The target is an ArpU family transcriptional regulator. Its binding site is mostly helical and rich in lysine and arginine, with aromatic side chains among them.

Target sequence: MHVSLIQQRDSKISRTLRGVKKTNSEIGGLQMEQLAFFPEITNEEYKEIQREVAKALFNYRALKVRMINQEECAAENISSPFVEVRNTKKIKDIKYIQMKRALEHALDPEQREIIERKYLNNGLMSDKAVKAQMMMENNWFYTQKRHAIMALAEALLII

Starting binder, an 86-residue minibinder: EDLAALLEEASGEDSPESIIEALQMMIEELSKEEEDEDDEDEDEEEQDDRIDLLVEAEYLLSAAKDGDNEVLYYEFVNLFRYFLSS

The predicted pose of the binder on its target:
């Protein structure tokens, strides 16, 4: 009967009291100057952002297949063999282009590789496996993953 | 609990209803894991992975309900293996 925590996804979305009393050097001691760029974002806010960005990335996998199908129809000089049931082609084309652009321009090469291996290449891969494939140290991997997630969120206007 | 048996049955039947039920059970089971807190050293990594896993399960559940144009079976099997290896 102890299932309340995840559903307690209470929407304290930005209701955080970040009085920014610069807590003494931050907990876990991970206090790199670059992390100071996010003092306003609570752990709960980050998790919510991660969920939205991951959703967009999984959707992008399908949008890539859709783009290939569109190119095939154009090359055969035919309209899609399926009736357009929903009038959503324009929105899907825009979503594809926006994510593609974000991946190409909002991330440095290491961050882009993390996202591609984790979410896009072969389905979801564990963080441990991606970290091992890229031979990254644990702290650096998560710093870069979180920065990539935030960069995508900003580029996609999620935040 | 017979989650593994349900998932194995769903992966073998190729039925959208079985896959939907298996995804719902997977999401429910992932929601229960918070009550086991004995592994502190990996809380952050485990939480990051669990969020990604939960989001994909929810994404696939939504796609399964659409039913039309997905390579849903292979994506479900990949997620199932990931879930069991966690």
């Amino acid at each position: 009967m102890h299932v309340s925590l995840i559903q307690q996804r209470d929407s304290k979305i930005s209701r955080t009291l970040r009085g920014v009393k610069k807590t003494n050097s931050e907990i876990g001691g991970l206090q790199m100057e670059q992390l100071a760029f996010f003092p306003e974002i609570t752990n709960e806010e980050y998790k919510e952002i991660q969920r939205e960005v991951a959703k967009a990335l999984f959707n992008y996998r399908a949008l890539k297949v859709r783009m290939i199908n569109q190119e095939e129809c154009a090359a055969e000089n035919i309209s899609s063999p399926f009736v357009e049931v929903r009038n959503t082609k324009k929105i899907k084309d825009i979503k594809y282009i926006q994510m593609k652009r974000a991946l190409e321009h909002a991330l440095d090469p290491e961050q882009r590789e993390i996202i591609e291996r984790k979410y896009l290449n072969n389905g979801l891969m564990s963080d441990k496996a991606v970290k091992a494939q890229m031979m990254m140290e644990n702290n650096w991997f998560y710093t870069q993953k979180r920065h990539a997630i935030m960069a995508l969120a900003e580029a996609l206007l999620i935040i | 609990e017979d989650l593994a048996a349900l998932l194995e049955e769903a992966s073998g039947e190729d039925s959208p209803e079985s896959i939907i039920e298996a995804l719902q059970m997977m999401i429910e089971e992932l929601s229960k894991e918070e009550e086991d807190e004995d592994d502190e050293d990996e809380d952050e990594e485990e939480q990051d992975d669990r969020i990604d896993l939960l989001v994909e399960a929810e994404y696939l559940l939504s796609a399964a309900k659409d039913g039309d144009n997905e390579v849903l079976y292979y994506e479900f099997v990949n997620l199932f293996r990931y879930f069991l290896s966690s």

All structures and effects here come from computation, not experiment. Each variant is compared with the parent, the best design so far. Mutations are always in the binder, and their contact partners belong to the target.

Problem: Could you tell me whether E34N, E45Y and D52L together weaken or strengthen the predicted grip?

Solution: They weaken it greatly, leaving no reliable pose. Binder E34, in helix 2, has no steady contact. In helix 3, E45 forms a salt bridge with target K131, while D52 bridges K118 and K145 and hydrogen-bonds to Q50 and Y119. Removing both acids plausibly hurts, though neither is tested alone.

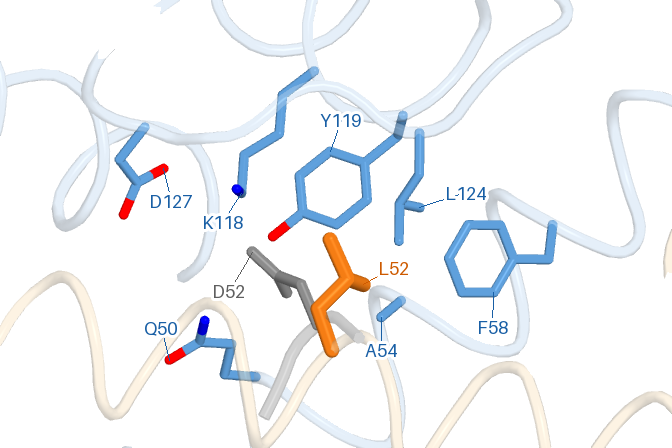
D52L near target Q50, K118 and Y119, with the old side chain gray, the new one orange and target residues blue. Here and below, any dashes link polar atoms that lie close in one sampled model; the discussion ignores those that don't recur across predictions.

Problem: In predicted binding, is V55W an improvement or a regression?

Solution: A large regression, with no dependable pose. Binder V55, in helix 3, rests against target R51, A54, K55 and F58. Tryptophan is probably too bulky for that space.

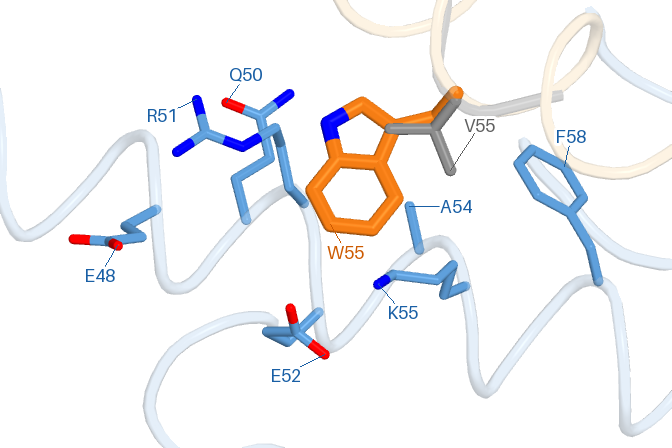
V55W laid onto the parent's pose, beside target R51, A54, K55 and F58.

Problem: Weaker or stronger in the model: the binder with D49W?

Solution: Much weaker, and its placement becomes uncertain. Binder D49, in helix 3, pairs with target K118 and hydrogen-bonds to the backbone of D127. Tryptophan removes the charge and adds bulk, either of which could disrupt this polar contact.

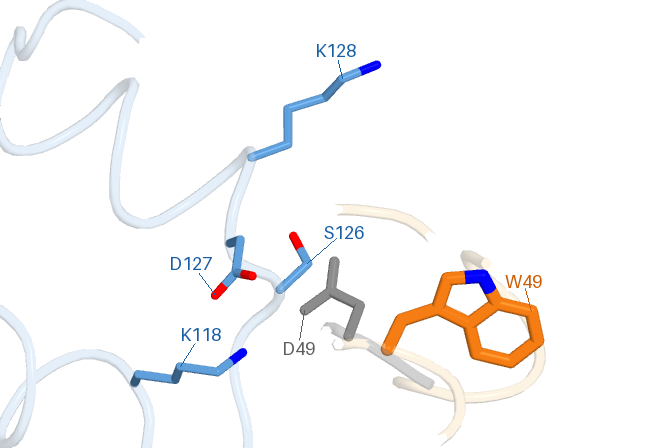
D49W near target K118, S126 and D127.

Problem: Is the variant with S31E, E45D and Y59H expected to hold on more tightly?

Solution: Seemingly not; its grip stays similar, and the parent remains. Binder position 31 makes no steady contact either way. D45 trades the K131 salt bridge for a hydrogen bond to target N138. In helix 3, H59 lies against F58 and N59 as tyrosine does.

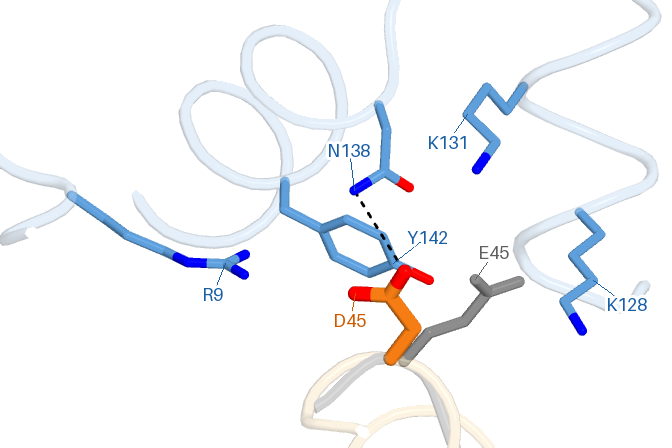
E45D near target K131, N138 and Y142.

Problem: Summarise the predicted binding consequence of E34I, D52H and Y59F.

Solution: Sharply reduced binding, with no trustworthy pose. Phenylalanine keeps an aromatic ring at binder position 59, whereas histidine removes the negative charge between target K118 and K145. That makes D52H the likeliest cause.

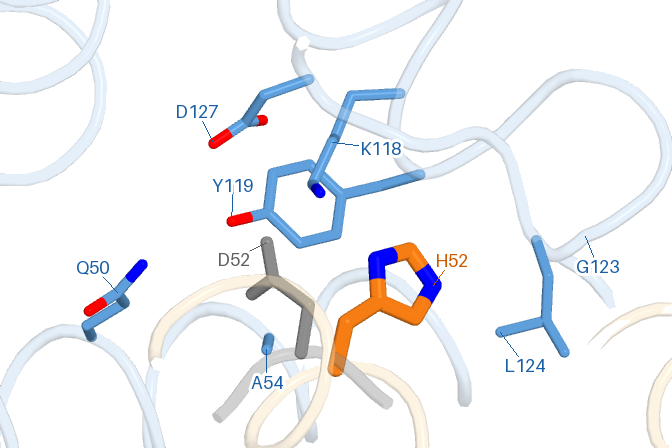
D52H near target Q50, K118 and Y119.

Problem: Do E45V, D48E and D52T weaken or strengthen the modelled grip?

Solution: They weaken it severely, and no convincing pose emerges. Binder position 48, which meets target Q50 and Y142, stays acidic. Valine and threonine, however, cannot replace the lysine salt bridges of E45 and D52, which may explain the loss.

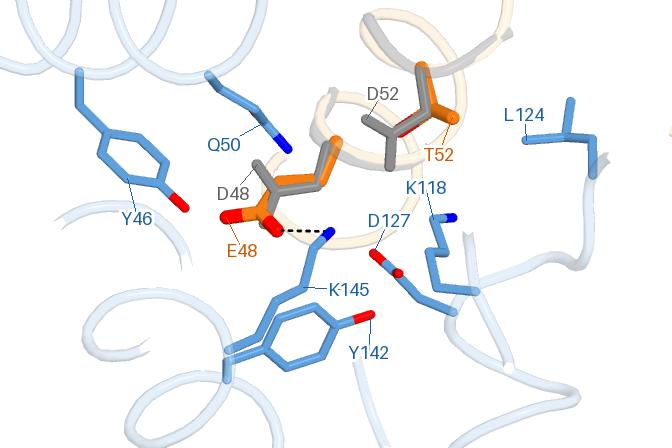
D52T and D48E near target Q50, K118, Y142 and K145.

Problem: Is L54I a computed improvement or regression in binding?

Solution: Neither; it performs on par and is not kept. Neither side chain at this helix 3 position touches the target steadily. Binder D49 loses its packing against target S126, at little apparent cost.

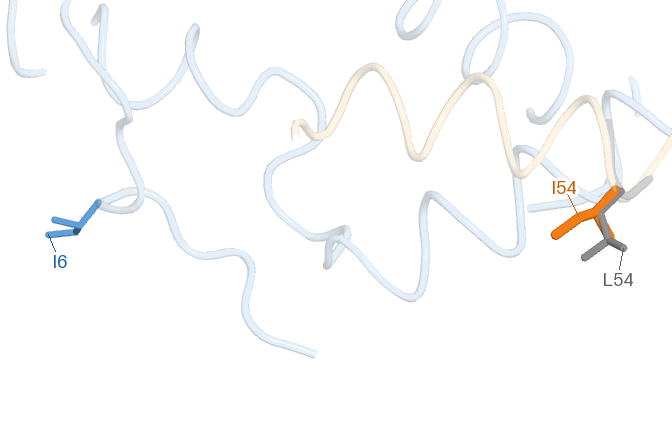
L54I with target I6.

Problem: Weaker or stronger, as predicted: the binder with D52S, L54A and E56A?

Solution: Far weaker, without a credible pose. Alanine removes the salt bridge from binder E56 to target R61 and the bulk that meets F58 and L124. Four different replacements of D52 now accompany the same collapse, suggesting that aspartate matters, although each comes with other mutations.

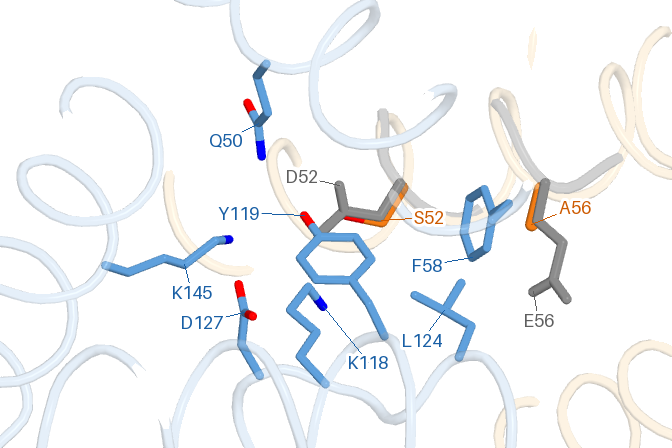
D52S and E56A near target F58, K118, Y119 and K145.

Problem: Does the V55A variant hold on more tightly in the model?

Solution: Seemingly yes, by a wide margin, and it becomes the parent. Of valine's four partners, alanine keeps only target R51. Yet binder I51 now reaches R51 too, and binder E58 gains a salt bridge to target K55, though E56 leaves L124. A smaller side chain probably lets the helix settle better, consistent with the result for tryptophan.

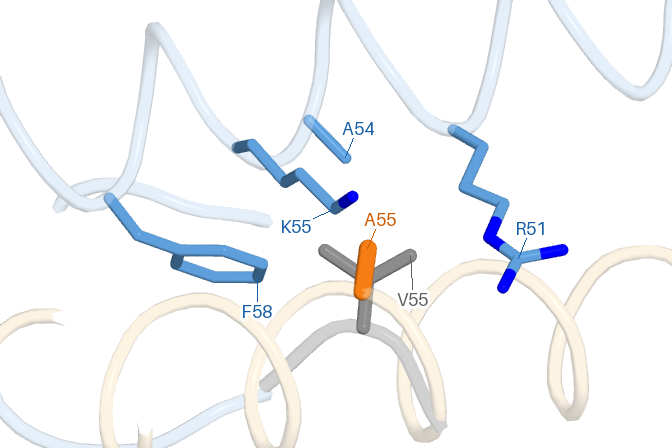
V55A beside target R51, A54, K55 and F58.

Problem: Summarise the expected effect on binding of E44Q, E45D and D48E.

Solution: Enhanced binding, and all three helix 3 mutations join the parent. Where binder E44 only grazes target R146, Q44 hydrogen-bonds to Q34 and N138 and rests on Y142. D45 gives up N138 for a K131 salt bridge and a hydrogen bond to Y142. The longer E48 keeps K145 and also reaches R146. These gains seem to outweigh lost contacts with K47 and L124, but the credit cannot be divided.

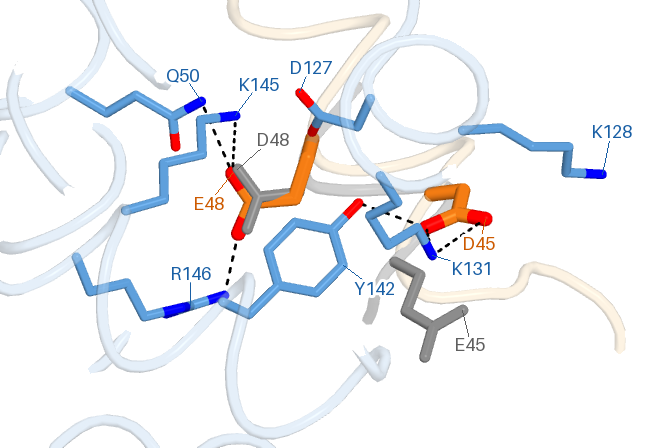
D48E and E45D near target K131, Y142, K145 and R146.

Problem: Would Y59H, Y74E and E75H be predicted to weaken or strengthen the grip?

Solution: Weaken it. Binder H59 lacks the contact with target K55 that tyrosine makes in this parent. In helix 4, E74 barely reaches N122, where tyrosine packs, and H75 touches R61 without glutamate's salt bridge. Any of these losses could contribute.

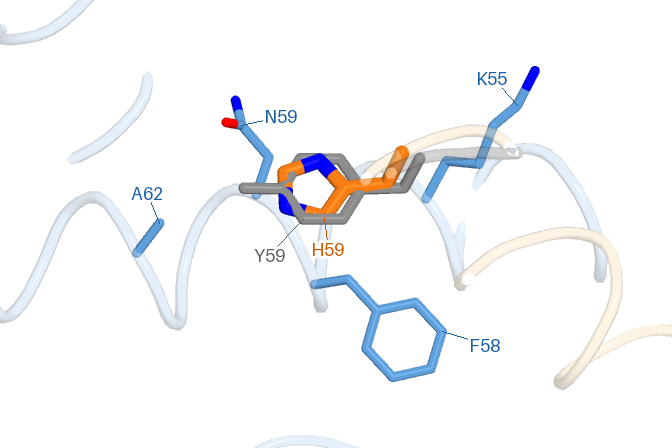
Y59H beside target K55, F58 and N59.

Problem: For modelled binding, is the variant with Y59H, E70L and E75H an improvement or a regression?

Solution: A regression. In a binder loop, L70 swaps a hydrogen bond to target N69 for packing against V65. The K55 contact and R61 salt bridge disappear again, casting suspicion on the two histidines.

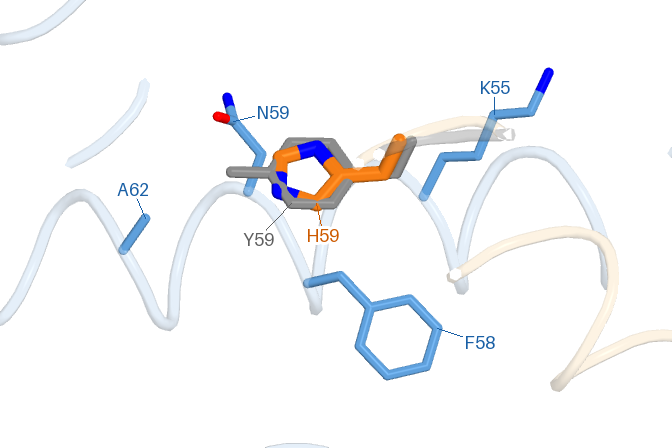
Y59H with target K55, F58, N59 and A62.

Problem: Weaker or stronger by prediction: the binder with Q47E, I51V and E75H?

Solution: Much weaker. In helix 3, binder E47 gains a salt bridge to target K47, and V51 keeps isoleucine's partners. But H75 hardly meets R61, and binder D68 loses its bridge to K92, perhaps outweighing the gain.

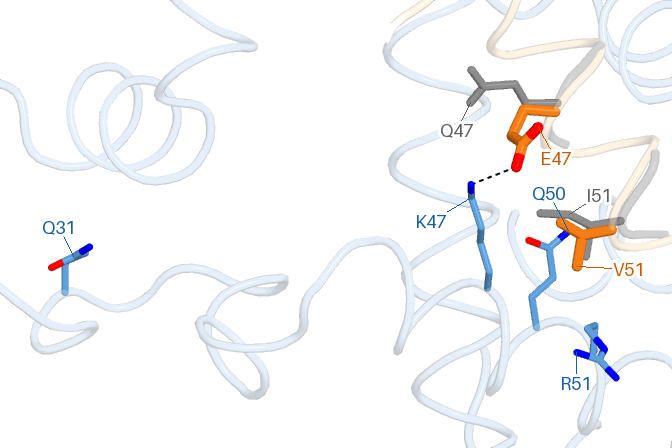
I51V and Q47E near target Q31, K47, Q50 and R51.

Problem: Is the variant with I51V alone predicted to hold on more tightly?

Solution: Seemingly not; its grip loosens. Valine still meets target K47, Q50 and R51, and new contacts appear elsewhere, so the contacts do not explain the drop. Being a carbon smaller, it may fill the space less well.

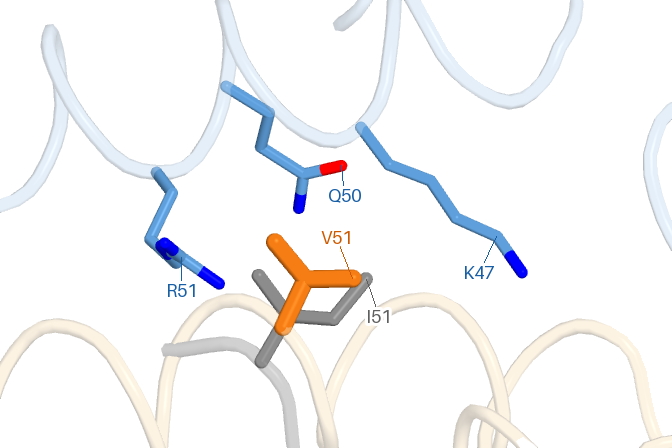
I51V beside target K47, Q50 and R51.

Problem: Summarise the computed binding consequence of D39E, Y59H and E75H.

Solution: Greatly reduced binding. Binder loop position 39 has no steady partner either way. H59 again misses target K55, and H75 offers R61 a hydrogen bond instead of a salt bridge. Why the drop is so large is unclear.

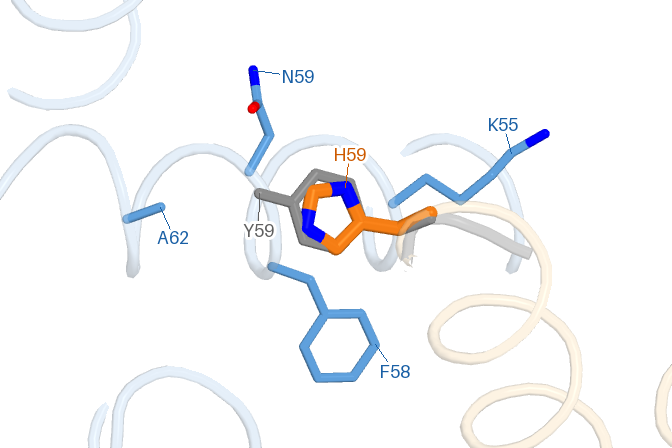
Y59H near target K55, F58 and N59.

The best design carries E44Q, E45D, D48E and V55A. It has a confidently modelled interface and is predicted to bind far better than the start.

Final sequence: EDLAALLEEASGEDSPESIIEALQMMIEELSKEEEDEDDEDEDQDEQEDRIDLLAEAEYLLSAAKDGDNEVLYYEFVNLFRYFLSS

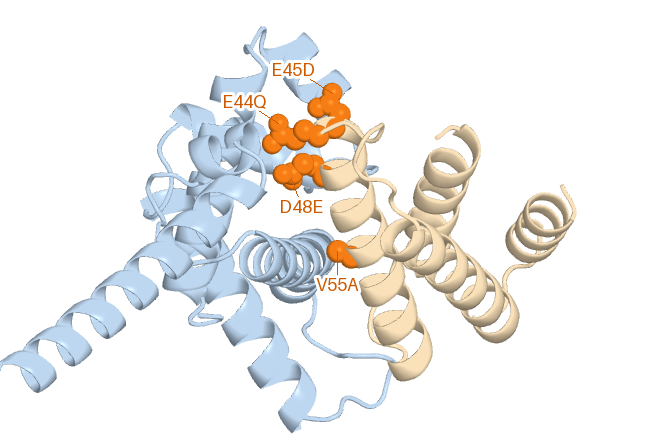
The final complex, with the target pale blue, the binder pale orange and the changed side chains as orange spheres.

The predictions favor a binder whose helix 3 presents acids to the target's basic residues: D49 to K118, D52 to K118 and K145, and E56 to R61. They also favor Q44, D45 and E48 as a group around target Y142. Binder position 55 does best small, position 51 prefers isoleucine to valine, and Y59 covers target K55, F58 and N59. In helix 4, E75 appears worth keeping opposite R61, since every variant with histidine there fares worse. The changes to avoid are tryptophan at 49 or 55 and, though never tested alone, any loss of the acid at 52.